A methionine lying among charged side chains marks this site on a rhodanese domain-containing protein from Hymenoptera. A 67-residue helical minibinder sits against it, mainly through its second helix.

Target sequence: MNFIRSLRQLQPFRSLSQVFTQSNVIVTPKLNLSTTQGKLVNLSSINNMSSIKKNVDFDGLLEAQNDKNILIIDVREQSEIDETGKLPGSIHIPMANVSSQLQINNDDFQKKYQTSKPTKQTKIVLSCRSGMRSGKVQEELQKLGYENAYNYTGGWSEWESKQKS

Starting binder: MEAAVMSLSSDDRSFFEDLLVDLDDNGELNEPAAEEAARILGMSVAQVRSQLSSVKRKIRRYLRENQ

This is the structural model for those sequences.
């Protein structure tokens, strides 16, 4: 029996797979090509150049941690946060929940995350362990109109290594 | 299934979570996804595929032993 087919058909990850299904933009990159092909010269080429270029390195992360107008989101799973703590200065929202959590009302957001809900213009810095998951969240948020969504490419792995060296 | 993933070491679990959204029905990465993962993770494509195989084997073992 195929391993992943069994997982997806019988018992998907309730917190992870279920929320990914709710965040259908992140799992359907081909849909963007099919729906806008007649209006664009080369959508995949444009997407690569625009979304990948909004990156933050370690120095940029340090700057963000000292700027209260910048929202930093750690998109790792709860079990990773339980083991290491979240990235300092961040709020924690697992990858699959980010878009839905940005849509709750401001009062509930502020109660849950102890900060105001971002506007579409807010600079948002996304972080995970390696930059991989946070890069996918960045693309999703940009498609939802969060123009200033950035990816911390070094992630927790870089952050942790810089604390010890 | 959640228990099987939680049975992994910290590193294996985070590695699996990084790749999960890109896995096909067979639990494999297509070539573009494997190349991207290798580039981001600082690994070769062969290393990515080898660790993925190892993680899949550990998960299958857990599920077999806990059925």
């Amino acid at each position: 029996m195929n391993f992943i087919r069994s997982l997806r058909q019988l018992q998907p990850f309730r917190s992870l797979s279920q929320v990914f299904t709710q965040s259908n933009v992140i799992v359907t990159p081909k849909l963007n090509l099919s729906t806008t092909q007649g209006k664009l010269v080369n959508l995949s080429s444009i997407n690569n150049m625009s979304s990948i270029k909004k990156n933050v390195d370690f120095d940029g992360l340090l700057e963000a941690q000292n700027d209260k107008n910048i929202l930093i989101i750690d998109v790792r799973e709860q079990s990773e946060i339980d083991e290491t703590g979240k990235l300092p200065g961040s709020i924690h929202i697992p990858m699959a929940n980010v878009s839905s959590q940005l849509q709750i009302n401001n009062d509930d957001f502020q109660k849950k995350y102890q900060t105001s809900k971002p506007t579409k213009q807010t600079k948002i810095v996304l972080s995970c362990r390696s930059g991989m998951r946070s890069g996918k969240v960045q693309e999703e948020l940009q498609k939802l109109g969060y123009e200033n969504a950035y990816n911390y490419t070094g992630g927790w792995s870089e952050w942790e290594s810089k604390q010890k060296s | 299934m959640e228990a099987a993933v939680m049975s992994l070491s910290s590193d294996d679990r985070s590695f699996f979570e990084d790749l999960l959204v890109d896995l096909d029905d067979n639990g494999e990465l297509n070539e573009p996804a494997a190349e991207e993962a290798a580039r981001i993770l600082g690994m070769s494509v062969a290393q990515v595929r080898s660790q993925l195989s190892s993680v899949k084997r550990k998960i299958r073992r857990y599920l077999r032993e806990n059925q």

All structures and binding effects here are computed, and none has been measured. Each round mutates the working design, the best binder so far, and is compared with it.

Q: What does D18E+V21A do to the starting binder?

A: It is predicted to weaken binding greatly, leaving no reliable pose. Binder Asp18 originally hydrogen-bonds to target Ser130, touches Met132 and forms a salt bridge with Arg133, while binder Val21 rests on target Lys136. Glutamate keeps the charge but may be too long, though the smaller alanine could also contribute.

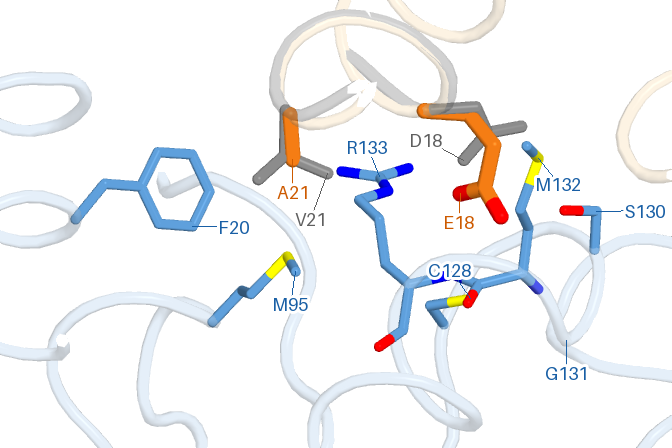
D18E+V21A with target Ser130, Met132 and Arg133, showing old side chains in gray, new ones in orange and target residues in blue. The close-ups each come from a single predicted structure, whose polar contacts are dashed; the text goes by what most predictions agree on, which may be fewer bonds.

Q: How does D18A+L23Y fare?

A: This is a far poorer predicted binder, and its placement is uncertain. Alanine cannot make Asp18's polar bonds, and tyrosine replaces a loop leucine that touches target Ile4. Either could be costly.

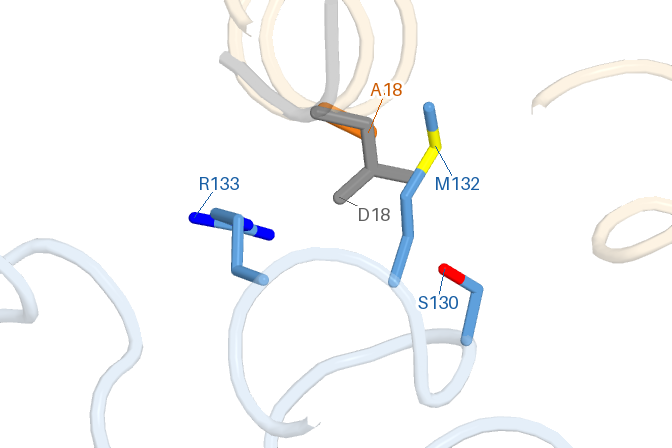
D18A with target Ser130, Met132 and Arg133.

Q: What about D18I+E36S?

A: Predicted binding weakens sharply, with no dependable complex. Binder Glu36, in the third helix, only grazes target Lys136, so the likelier cause is swapping Asp18's carboxylate for a hydrocarbon.

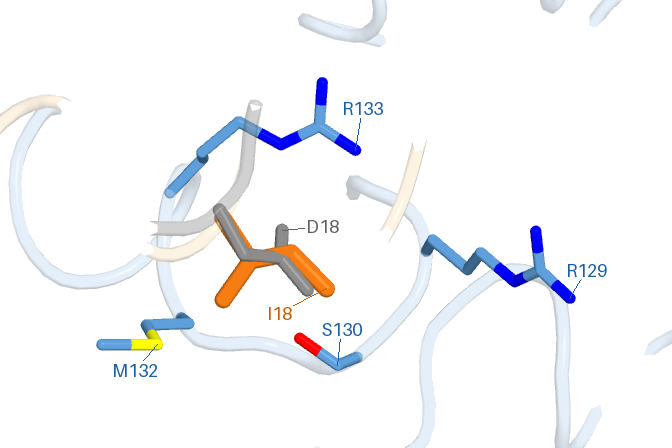
D18I with target Arg129, Ser130, Met132 and Arg133.

Q: What follows from V21P+K56R?

A: The pair is predicted to strengthen binding and enters the working design. Near the end of the second helix, where proline may be easier to accommodate, Pro21 keeps valine's contact with target Lys136 and adds Met95. Binder Arg56 leans on target Phe3, as lysine does. The added nonpolar contact may help, but neither mutation is tested alone.

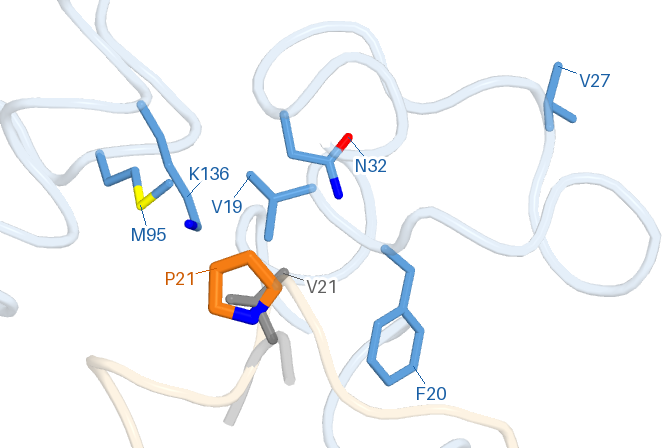
V21P with target Met95 and Lys136.

Q: What is the effect of S10N+S14E?

A: The variant is a much poorer predicted binder, without a trustworthy pose. Binder Ser10 and Ser14 normally hydrogen-bond to target Glu83 and Glu80, respectively. Larger side chains may crowd this acidic patch, and a new glutamate may be repelled.

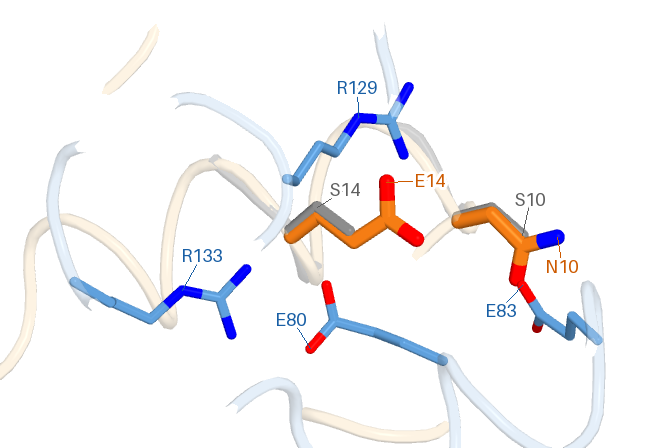
S10N+S14E with target Glu80, Glu83 and Arg129.

Q: How does E2Q compare?

A: Predicted binding is about the same, so Glu2 stays in the first helix. Its salt bridge to target Arg14 disappears, glutamine finds no lasting partner, and the pose moves. That bridge seems to add little.

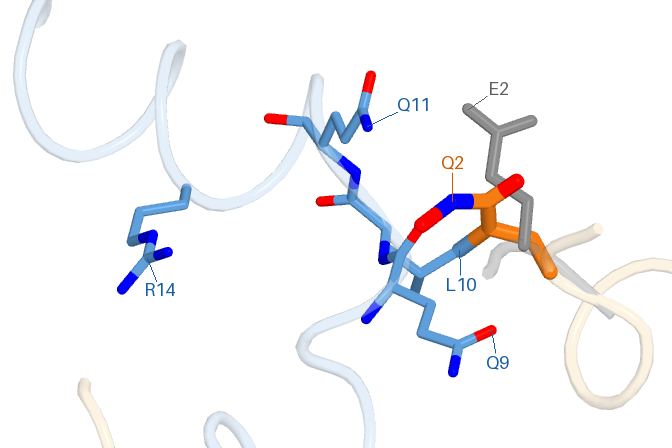
E2Q with target Leu10 and Arg14.

Q: And D24E+R60M?

A: The pair leaves predicted binding essentially unchanged and is set aside. In a shifted pose, binder Glu24 brushes target Ile4, whereas the loop's original aspartate has no steady partner. Binder Met60 retains arginine's contact with target Phe3 and adds target Met1, without evident benefit.

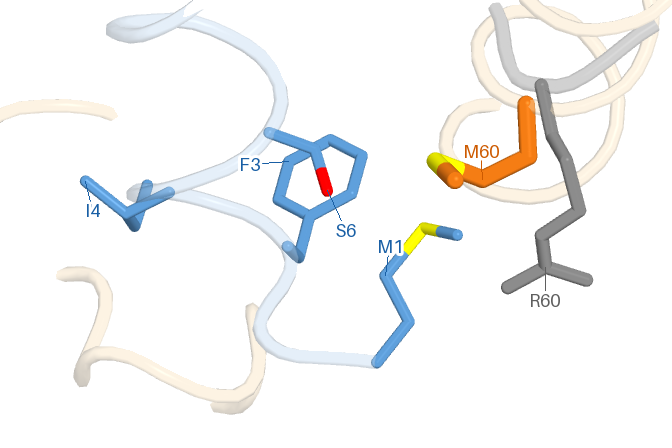
R60M with target Met1 and Phe3.

Q: What happens with E17Y?

A: It yields a better predicted binder and is carried forward. Binder Glu17, midway along the second helix, has a salt bridge to target Arg14 but sits near the like-charged Glu77. With the pose adjusted, tyrosine lies against target Glu77, Glu80 and Arg133 and hydrogen-bonds to Ser79. Relief of repulsion, a broad ring and the new bond plausibly outweigh the lost bridge.

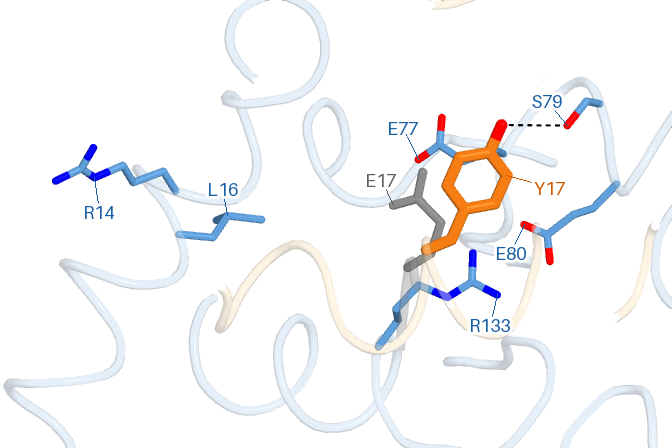
E17Y with target Glu77, Ser79, Glu80 and Arg133.

Q: What does I59M do?

A: It makes little difference to predicted binding and is not kept. Ile59, in the binder's fourth helix, touches target Phe3, while methionine has no stable contact. Binder Arg56 also leaves Phe3, and binder Asp11 loses its salt bridge to target Arg129. The contacts do not explain why this costs so little.

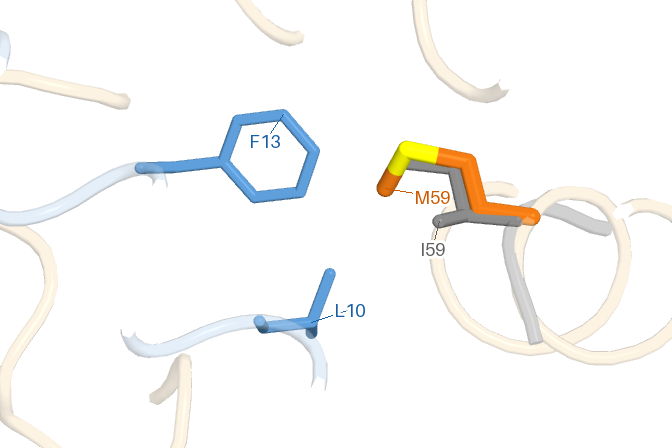
I59M with target Leu10 and Phe13.

Q: How does R13N+N26M turn out?

A: It is predicted to weaken binding. Binder Arg13's salt bridge to target Glu83 gives way to asparagine's faint contact with Ser79 and Glu80. Loop position 26 stops brushing target Phe3 and Ile4, and binder Tyr17 loses its hydrogen bond. The polar losses probably outweigh a new contact between binder Leu41 and target Met132.

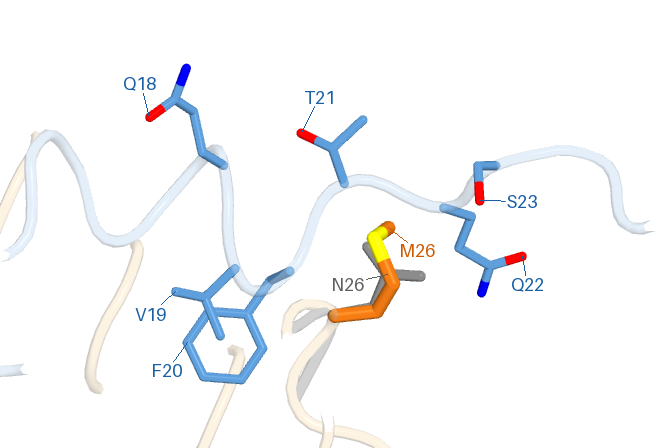
N26M with target Val19 and Phe20.

Q: What comes of D18E+P21D?

A: A far poorer predicted binder results. In the working design, Asp18 forms salt bridges with target Arg129 and Arg133. Glutamate keeps the bond to target Ser130 but neither bridge, and leaves Met132. Binder Asp21 retains proline's contacts and adds a salt bridge to target Lys136. The pose also moves, parting binder Tyr17 from target Arg133 and binder Ala37 from target Met132. Charge alone seems insufficient at position 18.

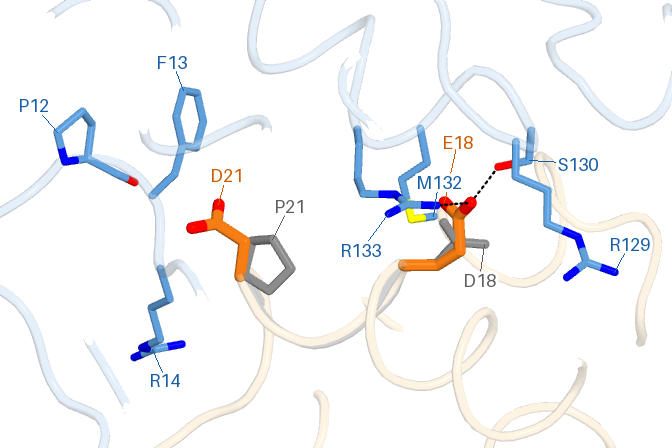
D18E+P21D with target Arg129, Ser130, Met132 and Arg133.

Q: What about S10E+F16I?

A: Modelled binding weakens. Binder Glu10 replaces a hydrogen bond to target Glu83 with a close approach of like charges, and binder Ile16 loses the phenyl ring's hold on target Phe3 and Leu7. Either may be responsible, despite fresh contacts from binder Met1, Glu2 and Leu20.

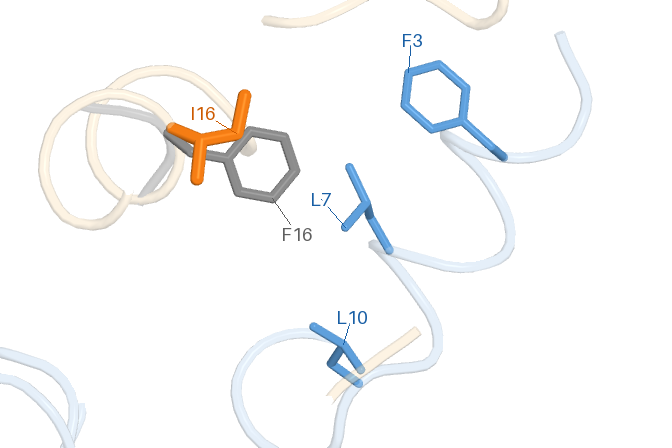
F16I with target Phe3, Leu7 and Leu10.

Q: How does D25E fare?

A: Predicted binding holds roughly level, and Asp25 stays. This binder loop residue only skims target Ile4, so little seems lost when glutamate finds no partner. The pose shifts and binder Phe16 leaves target Leu7, apparently at little cost.

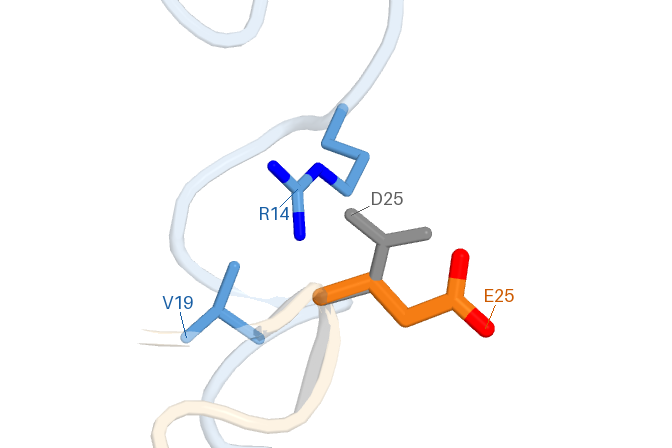
D25E with target Arg14 and Val19.

Q: What is the effect of Y17W?

A: Tryptophan makes a poorer predicted binder. It covers target Glu77, Glu80 and Arg133 as tyrosine does, but lacks the hydrogen bond to Ser79. New contacts from binder Met1 and Leu41 do not compensate, suggesting that tyrosine's hydroxyl or its smaller ring matters.

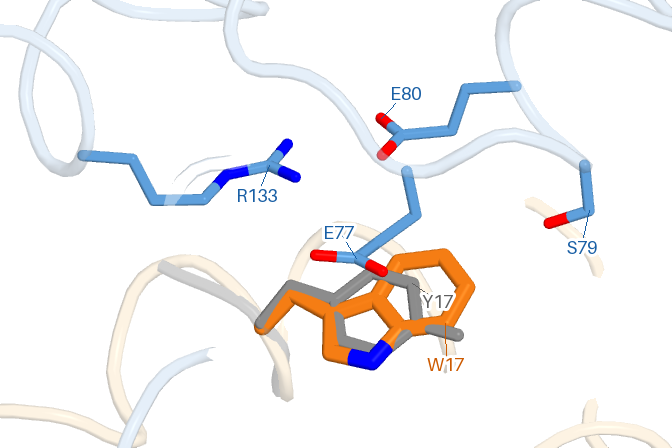
Y17W with target Glu77, Ser79, Glu80 and Arg133.

Q: And Y17L+D22Y?

A: Together they are predicted to weaken binding severely. In an altered pose, binder Leu17 still touches target Glu77 and Glu80 but loses Ser79 and Arg133. Binder Tyr22 trades aspartate's salt bridge with target Lys136 for packing against Lys136 and Met132, plus a hydrogen bond to the Met132 backbone. Binder Leu41 also reaches that methionine, but the losses appear to count for more.

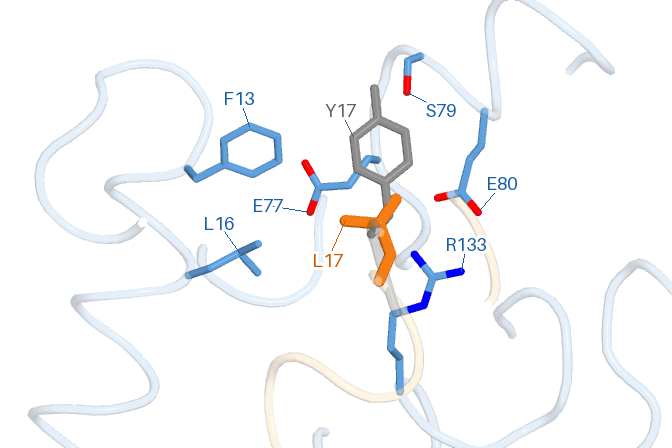
Y17L with target Glu77, Ser79, Glu80 and Arg133.

Q: What happens with D18I+I40L?

A: Predicted binding is much weaker, and no convincing pose emerges. Binder Ile40 ordinarily meets target Met132 from the third helix, and leucine may fit differently. Losing Asp18's polar network is the stronger suspect, since every variant lacking it fares badly.

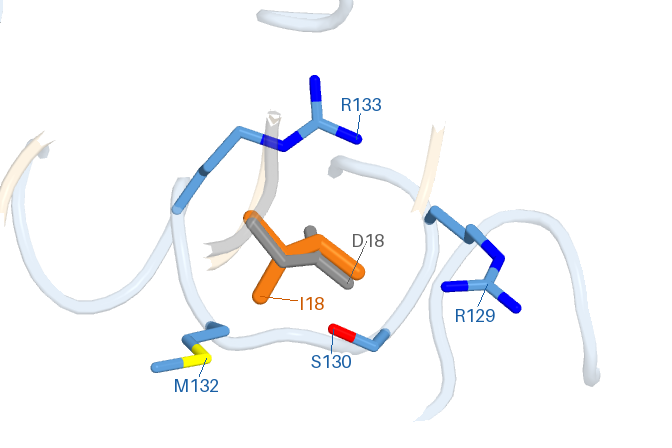
D18I with target Arg129, Ser130, Met132 and Arg133.

Q: How does S14A+P21L compare?

A: It is a poorer predicted binder. Binder Ala14 stays against target Arg129 but lacks serine's hydroxyl for bonding to Glu80. Binder Leu21 keeps proline's partners and adds target Leu16, while the pose shifts and binder Phe16 leaves target Phe3. The two mutations' effects cannot be separated.

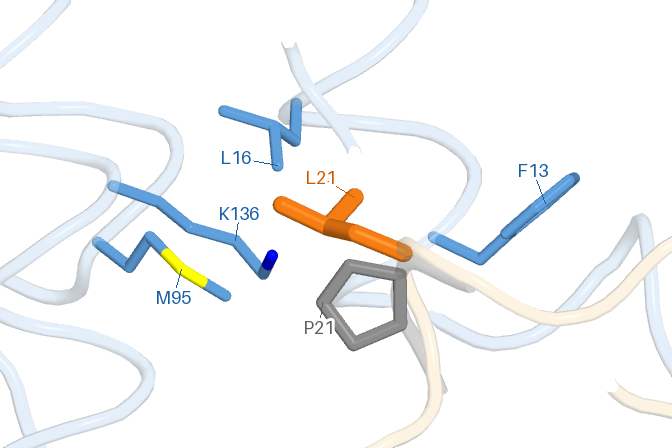
P21L with target Leu16, Met95 and Lys136.

The best design overall carries E17Y+V21P+K56R. It is a far better predicted binder than the start, with a confidently modelled interface.

Final binder: MEAAVMSLSSDDRSFFYDLLPDLDDNGELNEPAAEEAARILGMSVAQVRSQLSSVRRKIRRYLRENQ

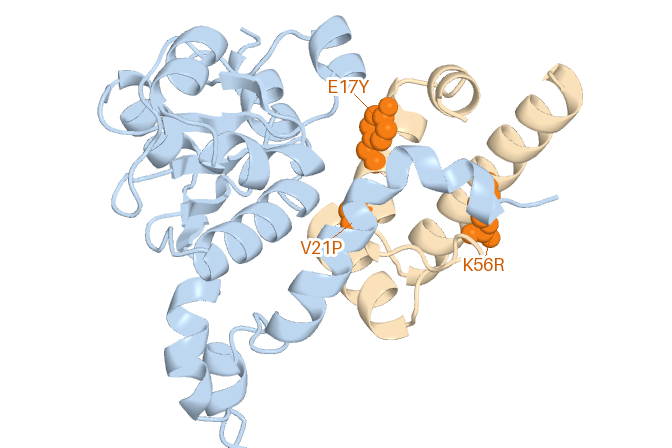
The final complex, with the target pale blue, the binder pale orange and the E17Y+V21P+K56R side chains as orange spheres.

The predictions favor a second helix that matches the target's charges closely. Binder Asp18 appears central, joining target Arg129, Ser130 and Arg133, although it is only ever mutated alongside another residue. Tyrosine is the best residue tried at binder position 17, covering target Glu77 and Glu80 while bonding to Ser79. The target's Glu80 and Glu83 seem to suit small hydroxyl side chains at binder positions 10 and 14 and a positive charge at 13, while target Lys136 pairs with an acid at 22.

Around this polar core, the favored design sets Leu19, Ala37 and Ile40 against target Met132, and Phe16 against target Phe3 and Leu7. Binder Pro21, favored together with Arg56, meets target Met95. Binder positions 2, 24, 25, 59 and 60 tolerate the mutations tried. The predictions argue against placing acids beside the target's glutamates, lengthening or removing the carboxylate at position 18, and giving up the core's polar bonds for extra packing.